An arginine projects from a helix of the target, a NIPSNAP domain-containing protein from Leifsonia, and meets two acidic side chains of the starting antibody Fv. Every structure and every change in binding described here comes from a computer model judging predicted interfaces, with nothing measured.

Target: MITCVVHYTIDPAKIGAFEEFAAAWIRLVNRHGGEHHGYFLPGEGASDQALALFTFPSLAAYERYRQLFGVDPEFIAADRIRDESGCVIRYDRTFMRPLLPRDLQTLEAD

Starting design: VH: EVQLVESGGGLIQPGGSLRLSCAASGLDLDFFDMHWVRQAPGKGLEWVSVLDGEGDEDYADSVKGRFTISRNNSKNTLYLQMNSLRAEDTAIYYCARKVLGTLGSWGQGTLVTVSS VL: DIQMTQSPSSVSASVGDRVTITCRASQGNDDHQAWYQQKPGKAPQLLIYAASQHASGVPPRFSGSGSGTDFTLTITSLQPEDFASYYCQQAGFANPVTFGGGTKVEIK

Structure prediction before any mutation:
């Protein structure tokens, strides 16, 4: 299991567009071989920082998922939200080994 | 914890209608592709329908035009409206959510019996 | 649409036996290939996803393998609780889900 952590610097004036972008990507991850743990939006402190976490079975599985970017119409449409609004100023990705309570692990834990 | 609980099954005559419900907790249906899968007595699993997070729907050929999938986000509940029921629709009906590219969470099922 | 051919349809086995179930898909998508276990009177439960990954709580005696169009579920030392039906599944890009015909594992 590998967790992708995406740190965003966003334009606070465009938070509504960012939320729409985020919702689209949650669905795409869950549909295409991952489990999304959600987006974390500005609350207290910095107004322009956001975080997303999602998990794939491996880096190889994530790489196959990435092959849909720029090709699949749903992925193109999700990227268009970002590109047309300018809601994301920059982002970076870090791949981490998850250490989660049972309720947050991939697939249903009972 | 994720829970899916189906209800609304029962005995119905051919040509009748039923609406199945799948109440979800521990997840927001809006973020998942939600599926109905059925299993006739003594038979295997048969996919029935999907409603994706964007609201697009699809159906198995055997149920197209008779079944309608929908959801109510404020109740976090998935529905299957079944019209013009036939004997071959007799089955246990399960709801399931798609995650990791597969049906990772399943309800316990609700029995629909279509018989004279 | 993906067609799935699963074999055998049933197998009689004893506790401790090695059991192998095969599934052939008309087209491959390893990230969406899964195996389900279903005990009598119960809902299916996810056993293996992405061809070879264990769902939560699945014992190591279960293993999934294969790629492309040919997939295998192996139980290396059958236990009493493993007598159940097993289904392979693959989803296409466009959300339809296709199940194999199932394999019933019975006590000999």
């Amino acid at each position: 299991m590998i967790t992708c952590v995406v740190h965003y610097t966003i334009d606070p004036a465009k938070i509504g567009a960012f939320e729409e972008f985020a919702a689209a990507w949650i669905r795409l991850v869950n549909r295409h071989g991952g489990e999304h743990h959600g987006y974390f939006l500005p609350g207290e402190g910095a107004s322009d920082q956001a975080l997303a976490l999602f998990t794939f079975p491996s880096l190889a599985a994530y790489e196959r998922y990435r092959q849909l970017f720029g090709v699949d119409p749903e992925f193109i449409a999700a990227d268009r939200i970002r590109d047309e609004s300018g809601c994301v100023i920059r982002y970076d990705r870090t791949f981490m080994r998850p250490l989660l309570p049972r309720d947050l692990q991939t697939l249903e834990a009972d | 914890e994720v829970q899916l609980v189906e209800s609304g099954g029962g005995l119905i005559q051919p040509g009748g209608s039923l609406r199945l419900s799948c109440a979800a907790s521990g997840l927001d249906l809006d973020f998942f592709d939600m599926h109905w899968v059925r299993q006739a007595p003594g038979k295997g699993l048969e996919w029935v329908s999907v409603l994706d997070g964007e609201g697009d729907e699809d159906y198995a050929d055997s149920v197209k035009g008779r079944f309608t999938i929908s959801r109510n986000n404020s109740k976090n509940t998935l529905y299957l409206q079944m019209n013009s029921l036939r004997a071959e629709d007799t089955a246990i009906y399960y709801c399931a959510r798609k995650v990791l590219g597969t049906l990772g969470s399943w309800g316990q099922g609700t029995l629909v019996t279509v018989s004279s | 649409d993906i067609q799935m051919t699963q074999s055998p349809s049933s197998v009689s086995a004893s506790v401790g036996d090695r059991v192998t179930i095969t599934c052939r898909a008309s087209q491959g998508n390893d990230d969406h290939q899964a195996w389900y276990q279903q005990k009598p009177g119960k809902a299916p439960q996810l056993l293996i996803y992405a061809a070879s990954q264990h769902a939560s709580g699945v014992p190591p005696r279960f293993s999934g393998s294969g790629s492309g169009t040919d997939f295998t579920l192996t139980i290396t030392s059958l236990q009493p609780e493993d007598f159940a039906s097993y289904y392979c599944q693959q989803a296409g890009f466009a959300n339809p889900v296709t199940f194999g015909g199932g394999t019933k594992v019975e006590i000999k």

That arginine is target R31. Numbering runs sequentially along each chain, and antibody residues are marked heavy-chain or light-chain. Each variant makes one swap in the parent, the best design so far.

## Heavy-chain D30Q

Problem: What happens when this CDR-H1 aspartate becomes a neutral glutamine?

Solution: The variant is predicted to bind more weakly. The backbone hydrogen bond to target R27 survives, but the salt bridge goes, as does packing on target L107 elsewhere. The charge probably matters beside this arginine.

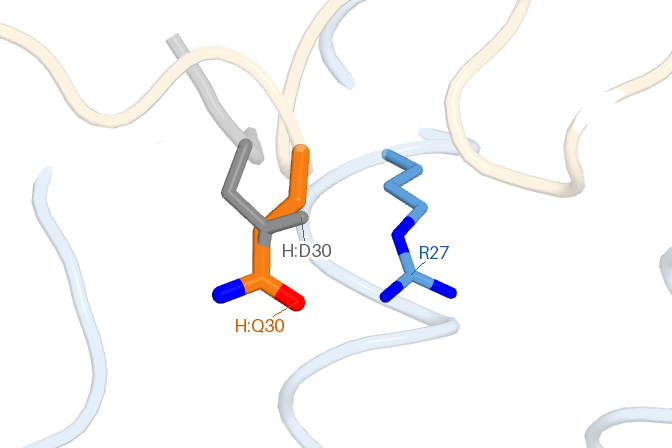
Heavy-chain D30Q beside target R27, with the old side chain gray, the new one orange and the target blue. These views use one predicted model apiece and draw its polar contacts as dashes; only those that persist from model to model count as bonds in the text.

## Heavy-chain L100Q

Problem: Can polar glutamine stand in for leucine in CDR-H3?

Solution: The swap is predicted to be tolerated, with no clear change, so the parent stays. Leucine's packing against target G34, E35 and L107 disappears. The backbone keeps its hydrogen bond to target G34, while heavy-chain Q100 and G101 add backbone bonds to target N30, which may compensate.

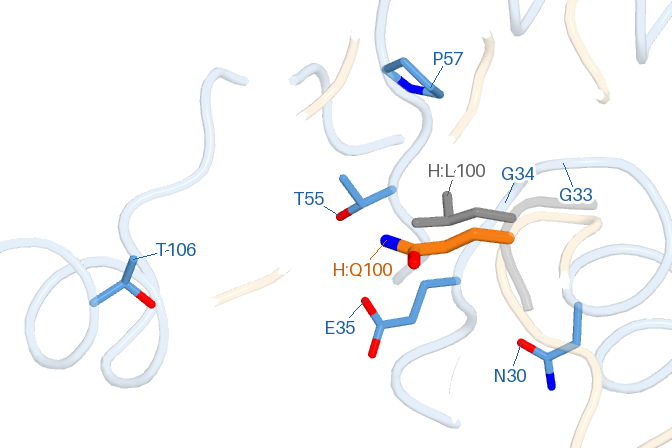
Heavy-chain L100Q with target N30, G34 and E35.

## Heavy-chain V99M

Problem: How does a longer methionine fare one position earlier?

Solution: The calculation disfavors it. Either side chain rests against target E35, but with methionine the antibody shifts. Light-chain F93 reaches target H32 while both chains lose their packing on target L107, apparently a poor exchange.

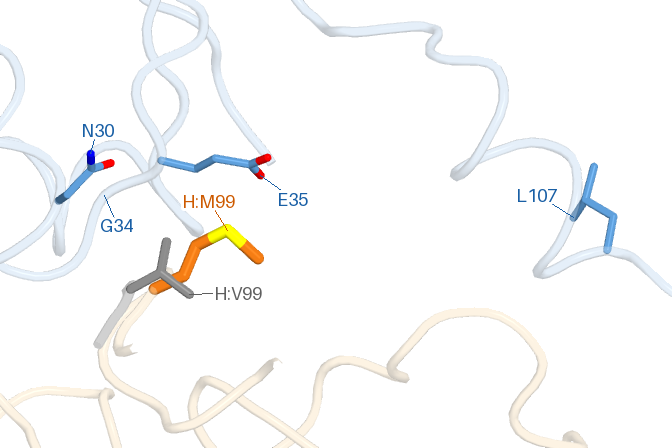
Heavy-chain V99M near target E35 and L107.

## Heavy-chain E54A

Problem: What comes of trimming this CDR-H2 glutamate to alanine?

Solution: Weaker binding is predicted. Glutamate forms a salt bridge with target R31 but lies near the like-charged target E74, whereas alanine hardly reaches the target. Heavy-chain D52 picks up a bridge to that arginine, yet some packing on target G34 and L107 is lost, perhaps outweighing any relief from repulsion.

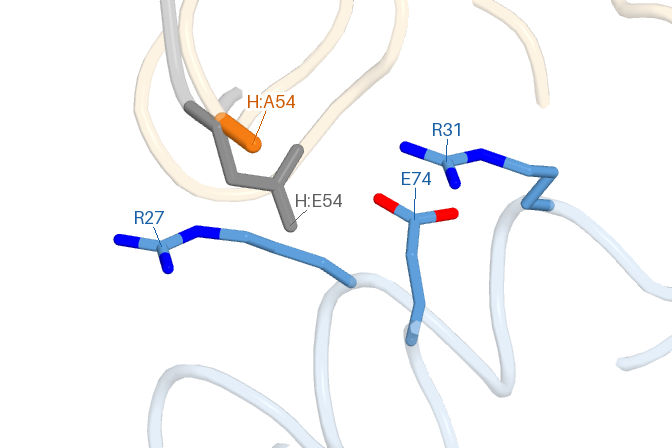
Heavy-chain E54A among target R27, R31 and E74.

## Light-chain D31G

Problem: What if this CDR-L1 aspartate gives up its side chain altogether?

Solution: The swap is predicted to be damaging. Aspartate lies against target R64 and pairs with its charge, while glycine only grazes it. New contacts elsewhere, including a salt bridge from heavy-chain D52 to target R31, seem not to cover the loss.

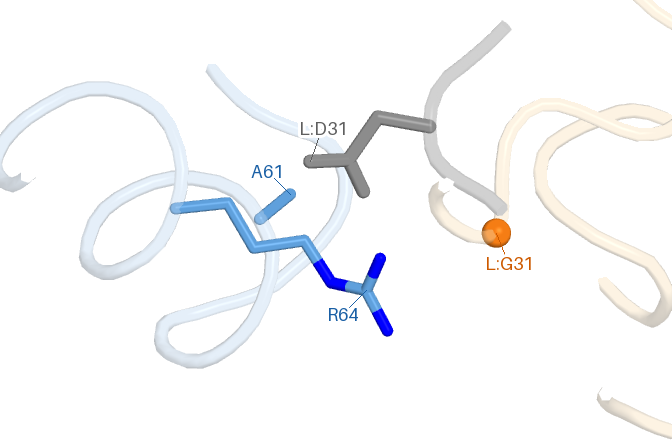
Light-chain D31G with target A61 and R64.

## Light-chain S56T

Problem: Does an extra methyl group matter at this CDR-L2 serine?

Solution: Predicted binding is about the same, and serine stays. Serine only brushes target E108 and A109, whereas threonine leans on target R102 and hydrogen-bonds to the backbone of target L107. Added contacts do not always bring a computed gain.

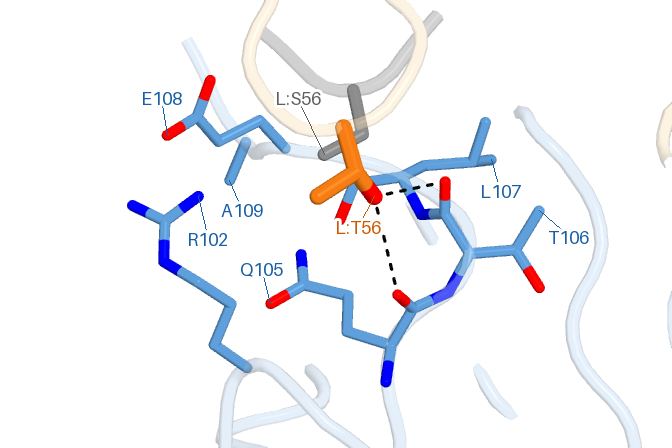
Light-chain S56T beside target R102, L107 and E108.

## Light-chain Y49I

Problem: What follows when a framework tyrosine becomes isoleucine?

Solution: This variant is predicted to bind more tightly and becomes the parent. Tyrosine lies against target P57 and L107, while isoleucine makes no lasting target contact. Elsewhere, heavy-chain R97 gains a salt bridge to target E35, and heavy-chain D52 settles against target R31. The benefit may be indirect, with removal of the bulky ring letting the interface resettle.

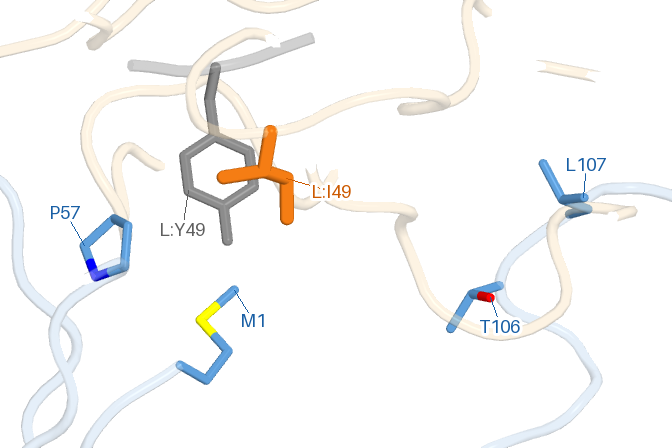
Light-chain Y49I near target P57 and L107.

## Light-chain S56N

Problem: How does asparagine's amide compare with serine's hydroxyl in CDR-L2?

Solution: The calculation finds little difference, so the swap is not kept. In this parent, serine skims target R102, T106 and L107. Asparagine packs against target T106 and hydrogen-bonds to it, possibly gaining only as much as it gives up in bonds to water.

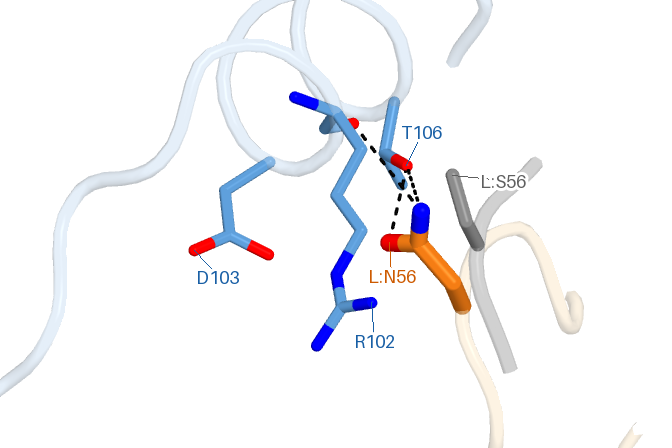
Light-chain S56N with target R102, D103 and T106.

## Light-chain I49P

Problem: What does proline do in place of the framework isoleucine?

Solution: It is predicted to be severely damaging. Neither residue holds a steady contact with the target, but the bridge from heavy-chain R97 to target E35 is lost. Proline restricts the backbone and lacks an amide hydrogen, so it may distort the framework leading into CDR-L2.

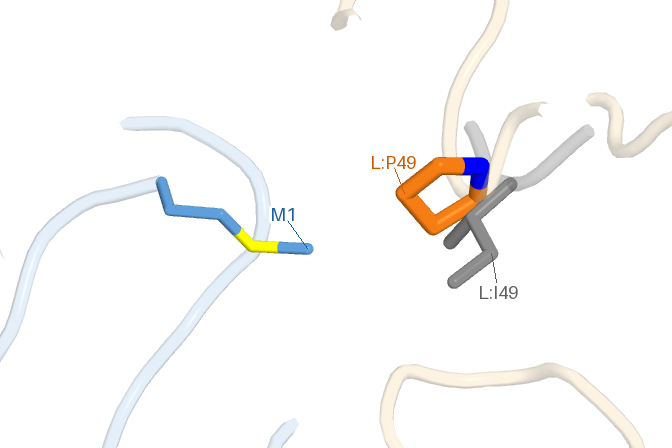
Light-chain I49P and target M1.

## Heavy-chain E54M

Problem: Does CDR-H2 prefer glutamate here, or a long, uncharged methionine?

Solution: Methionine is disfavored by the calculation. Glutamate only brushes target R27 and R31 in this parent, while methionine packs against target R27 and nearby residues also engage that arginine. However, heavy-chain R97 loses its bridge to target E35. The new packing may be worth less than that bridge and a negative charge near the arginines.

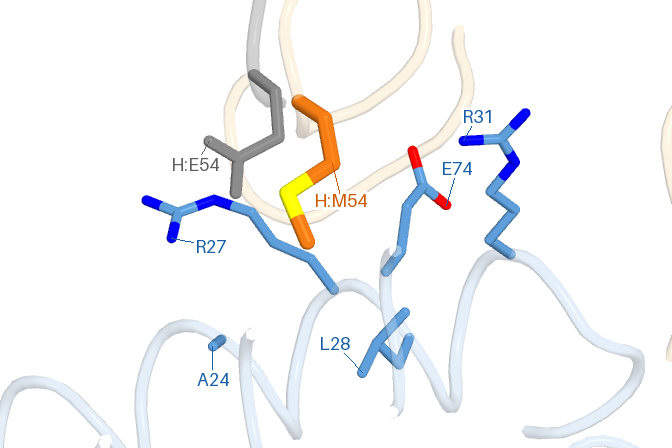
Heavy-chain E54M among target R27, R31 and E74.

## Heavy-chain G53D

Problem: What if the neighboring CDR-H2 glycine becomes another acid?

Solution: Far weaker binding is predicted. Glycine scarcely meets target R27 and R31, and with aspartate the model cannot place the antibody reliably, so contacts offer no explanation. The loop may need glycine's flexibility, or it may already be crowded with negative charge.

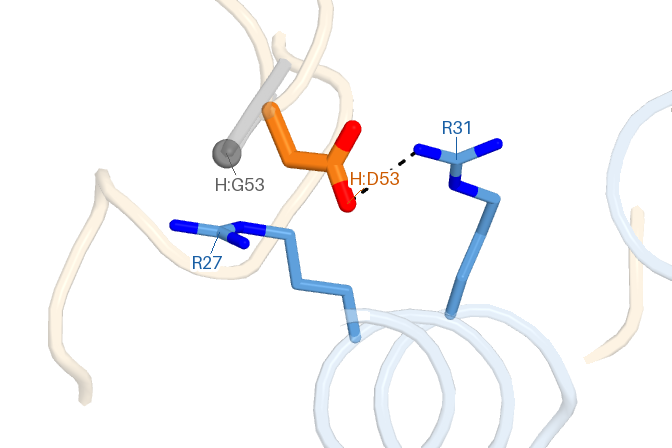
Heavy-chain G53D beside target R27 and R31.

## Light-chain I49T

Problem: Threonine is branched like isoleucine, but smaller and polar. How does it fare in the framework?

Solution: The variant is predicted to bind more weakly. Isoleucine has no stable target partner, and threonine merely grazes target M1. Packing is gained elsewhere and like charges move away from target E74, so the contacts do not explain the result.

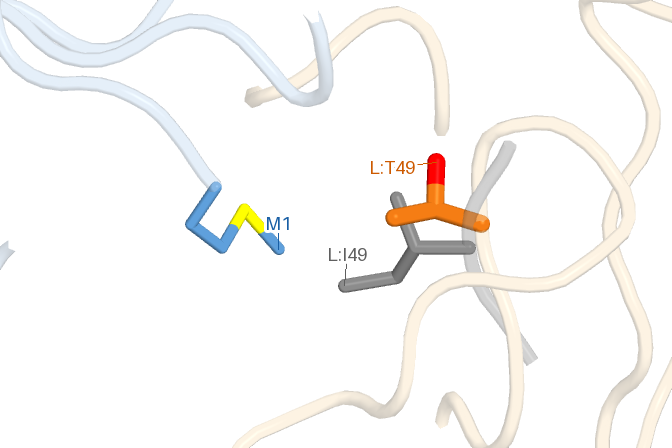
Light-chain I49T and target M1.

## Light-chain S56I

Problem: What happens when the CDR-L2 serine becomes hydrophobic isoleucine?

Solution: The swap is predicted to be advantageous and joins light-chain Y49I in the parent. Where serine makes only glancing contact, isoleucine nestles against target R102, T106, L107 and E108, and its backbone hydrogen-bonds to that of target T106. Backbone bonds also form from light-chain G57 to target E108 and from heavy-chain G101 to target N30. Burying nonpolar surface against the target's C-terminal tail plausibly helps outweigh the loss of the bridge between heavy-chain R97 and target E35.

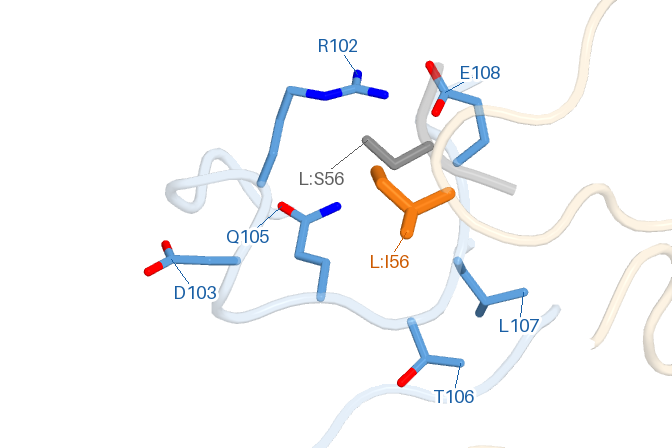
Light-chain S56I with target R102, T106, L107 and E108.

## Heavy-chain D33I

Problem: What does isoleucine do in place of this CDR-H1 aspartate?

Solution: The calculation strongly disfavors it. Aspartate lies against target R31 and forms a salt bridge with it, while the variant yields no trustworthy arrangement of the complex. A likely reason is that a hydrocarbon side chain cannot balance the arginine's charge.

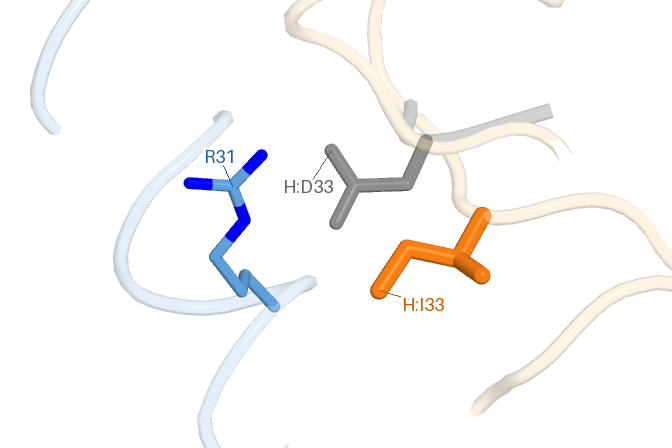
Heavy-chain D33I beside target R31.

## Heavy-chain L100N

Problem: Can asparagine, similar in shape but polar, replace the CDR-H3 leucine?

Solution: The variant is predicted to bind much more weakly. Leucine now packs against target G33, G34, E35, T106 and L107. Asparagine keeps the backbone bond to target G34 and adds a bond to the backbone of target E35, but gives up that packing. Since glutamine is tolerated in an earlier parent, polarity alone is an incomplete explanation. Asparagine may be too short, or leucine may matter more once the tail is closely held.

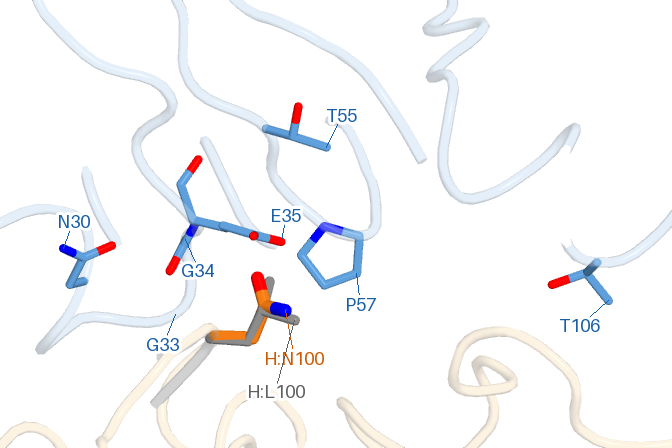
Heavy-chain L100N with target G33, G34, E35 and T106.

## Light-chain H32M

Problem: What comes of exchanging this CDR-L1 histidine for flexible methionine?

Solution: The swap is predicted to be damaging. Histidine lightly touches target H32 and G33, whereas methionine packs against target G33 and P57. Despite other gains, heavy-chain L100 loses target G33, heavy-chain G101 loses its bond to target N30, and light-chain D31 stops packing against target R64. Methionine seems to make its contacts at the expense of more useful ones.

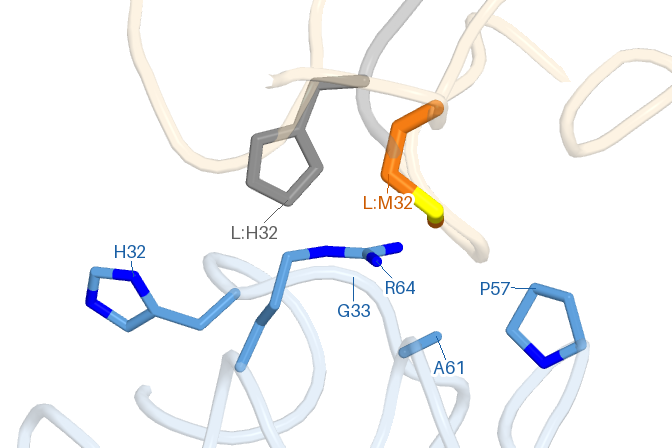
Light-chain H32M near target H32, G33, P57 and R64.

## Light-chain D31E

Problem: What if this CDR-L1 acid keeps its charge and grows by one carbon?

Solution: Predicted binding weakens. Glutamate preserves both the packing and the salt bridge with target R64, but the antibody shifts. New contacts appear elsewhere while heavy-chain L100 leaves target G33, T106 and L107, suggesting that the acid's length helps set how the antibody sits.

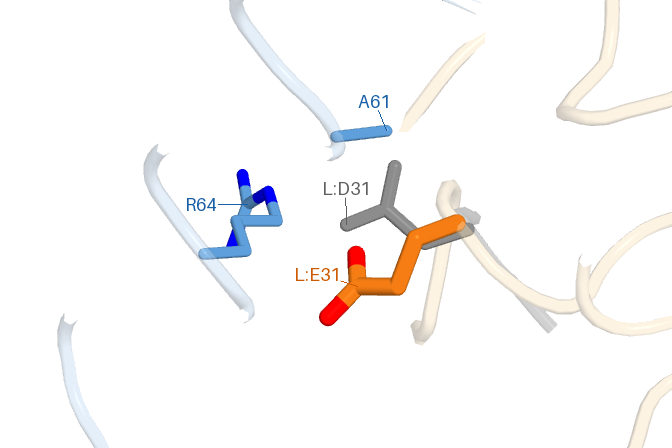
Light-chain D31E with target A61 and R64.

## The final design

The best design carries light-chain Y49I/S56I and is predicted to bind far more tightly than the start, with moderate confidence in the modelled interface.

Final design: VH: EVQLVESGGGLIQPGGSLRLSCAASGLDLDFFDMHWVRQAPGKGLEWVSVLDGEGDEDYADSVKGRFTISRNNSKNTLYLQMNSLRAEDTAIYYCARKVLGTLGSWGQGTLVTVSS VL: DIQMTQSPSSVSASVGDRVTITCRASQGNDDHQAWYQQKPGKAPQLLIIAASQHAIGVPPRFSGSGSGTDFTLTITSLQPEDFASYYCQQAGFANPVTFGGGTKVEIK

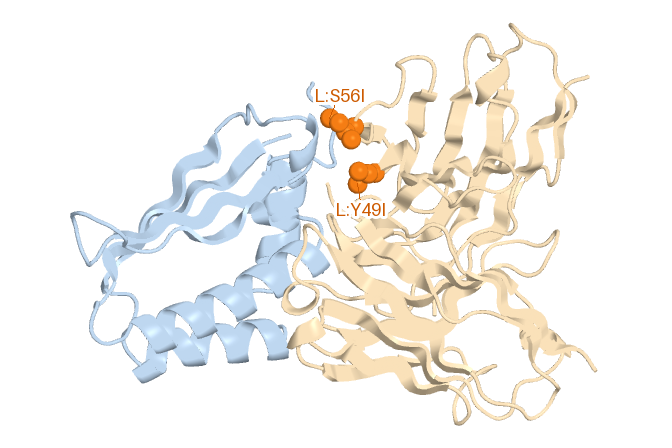
The whole final complex, with the target pale blue, the antibody pale orange and the light-chain Y49I/S56I side chains as orange spheres.

## What this target wants

The predictions favor aspartates facing the target's arginines: heavy-chain D30 at target R27, heavy-chain D33 at target R31, and light-chain D31 at target R64, where even glutamate does less well. Heavy-chain E54, which also pairs with target R31 in the final complex, is preferred to alanine or methionine.

They also favor branched hydrophobic side chains against the target's tail and the stretch from target G33 to E35. Heavy-chain V99 rests on target E35, heavy-chain L100 spans both regions, and light-chain I56 holds the tail, where threonine and asparagine bring no computed gain. Isoleucine is also the best residue tried at light-chain position 49, and it meets target L107 in the final complex.

The calculation most strongly disfavors proline at light-chain position 49, aspartate in place of heavy-chain G53, isoleucine in place of heavy-chain D33, and asparagine in place of heavy-chain L100. It also disfavors each methionine tried, all of which add contacts while disturbing existing ones.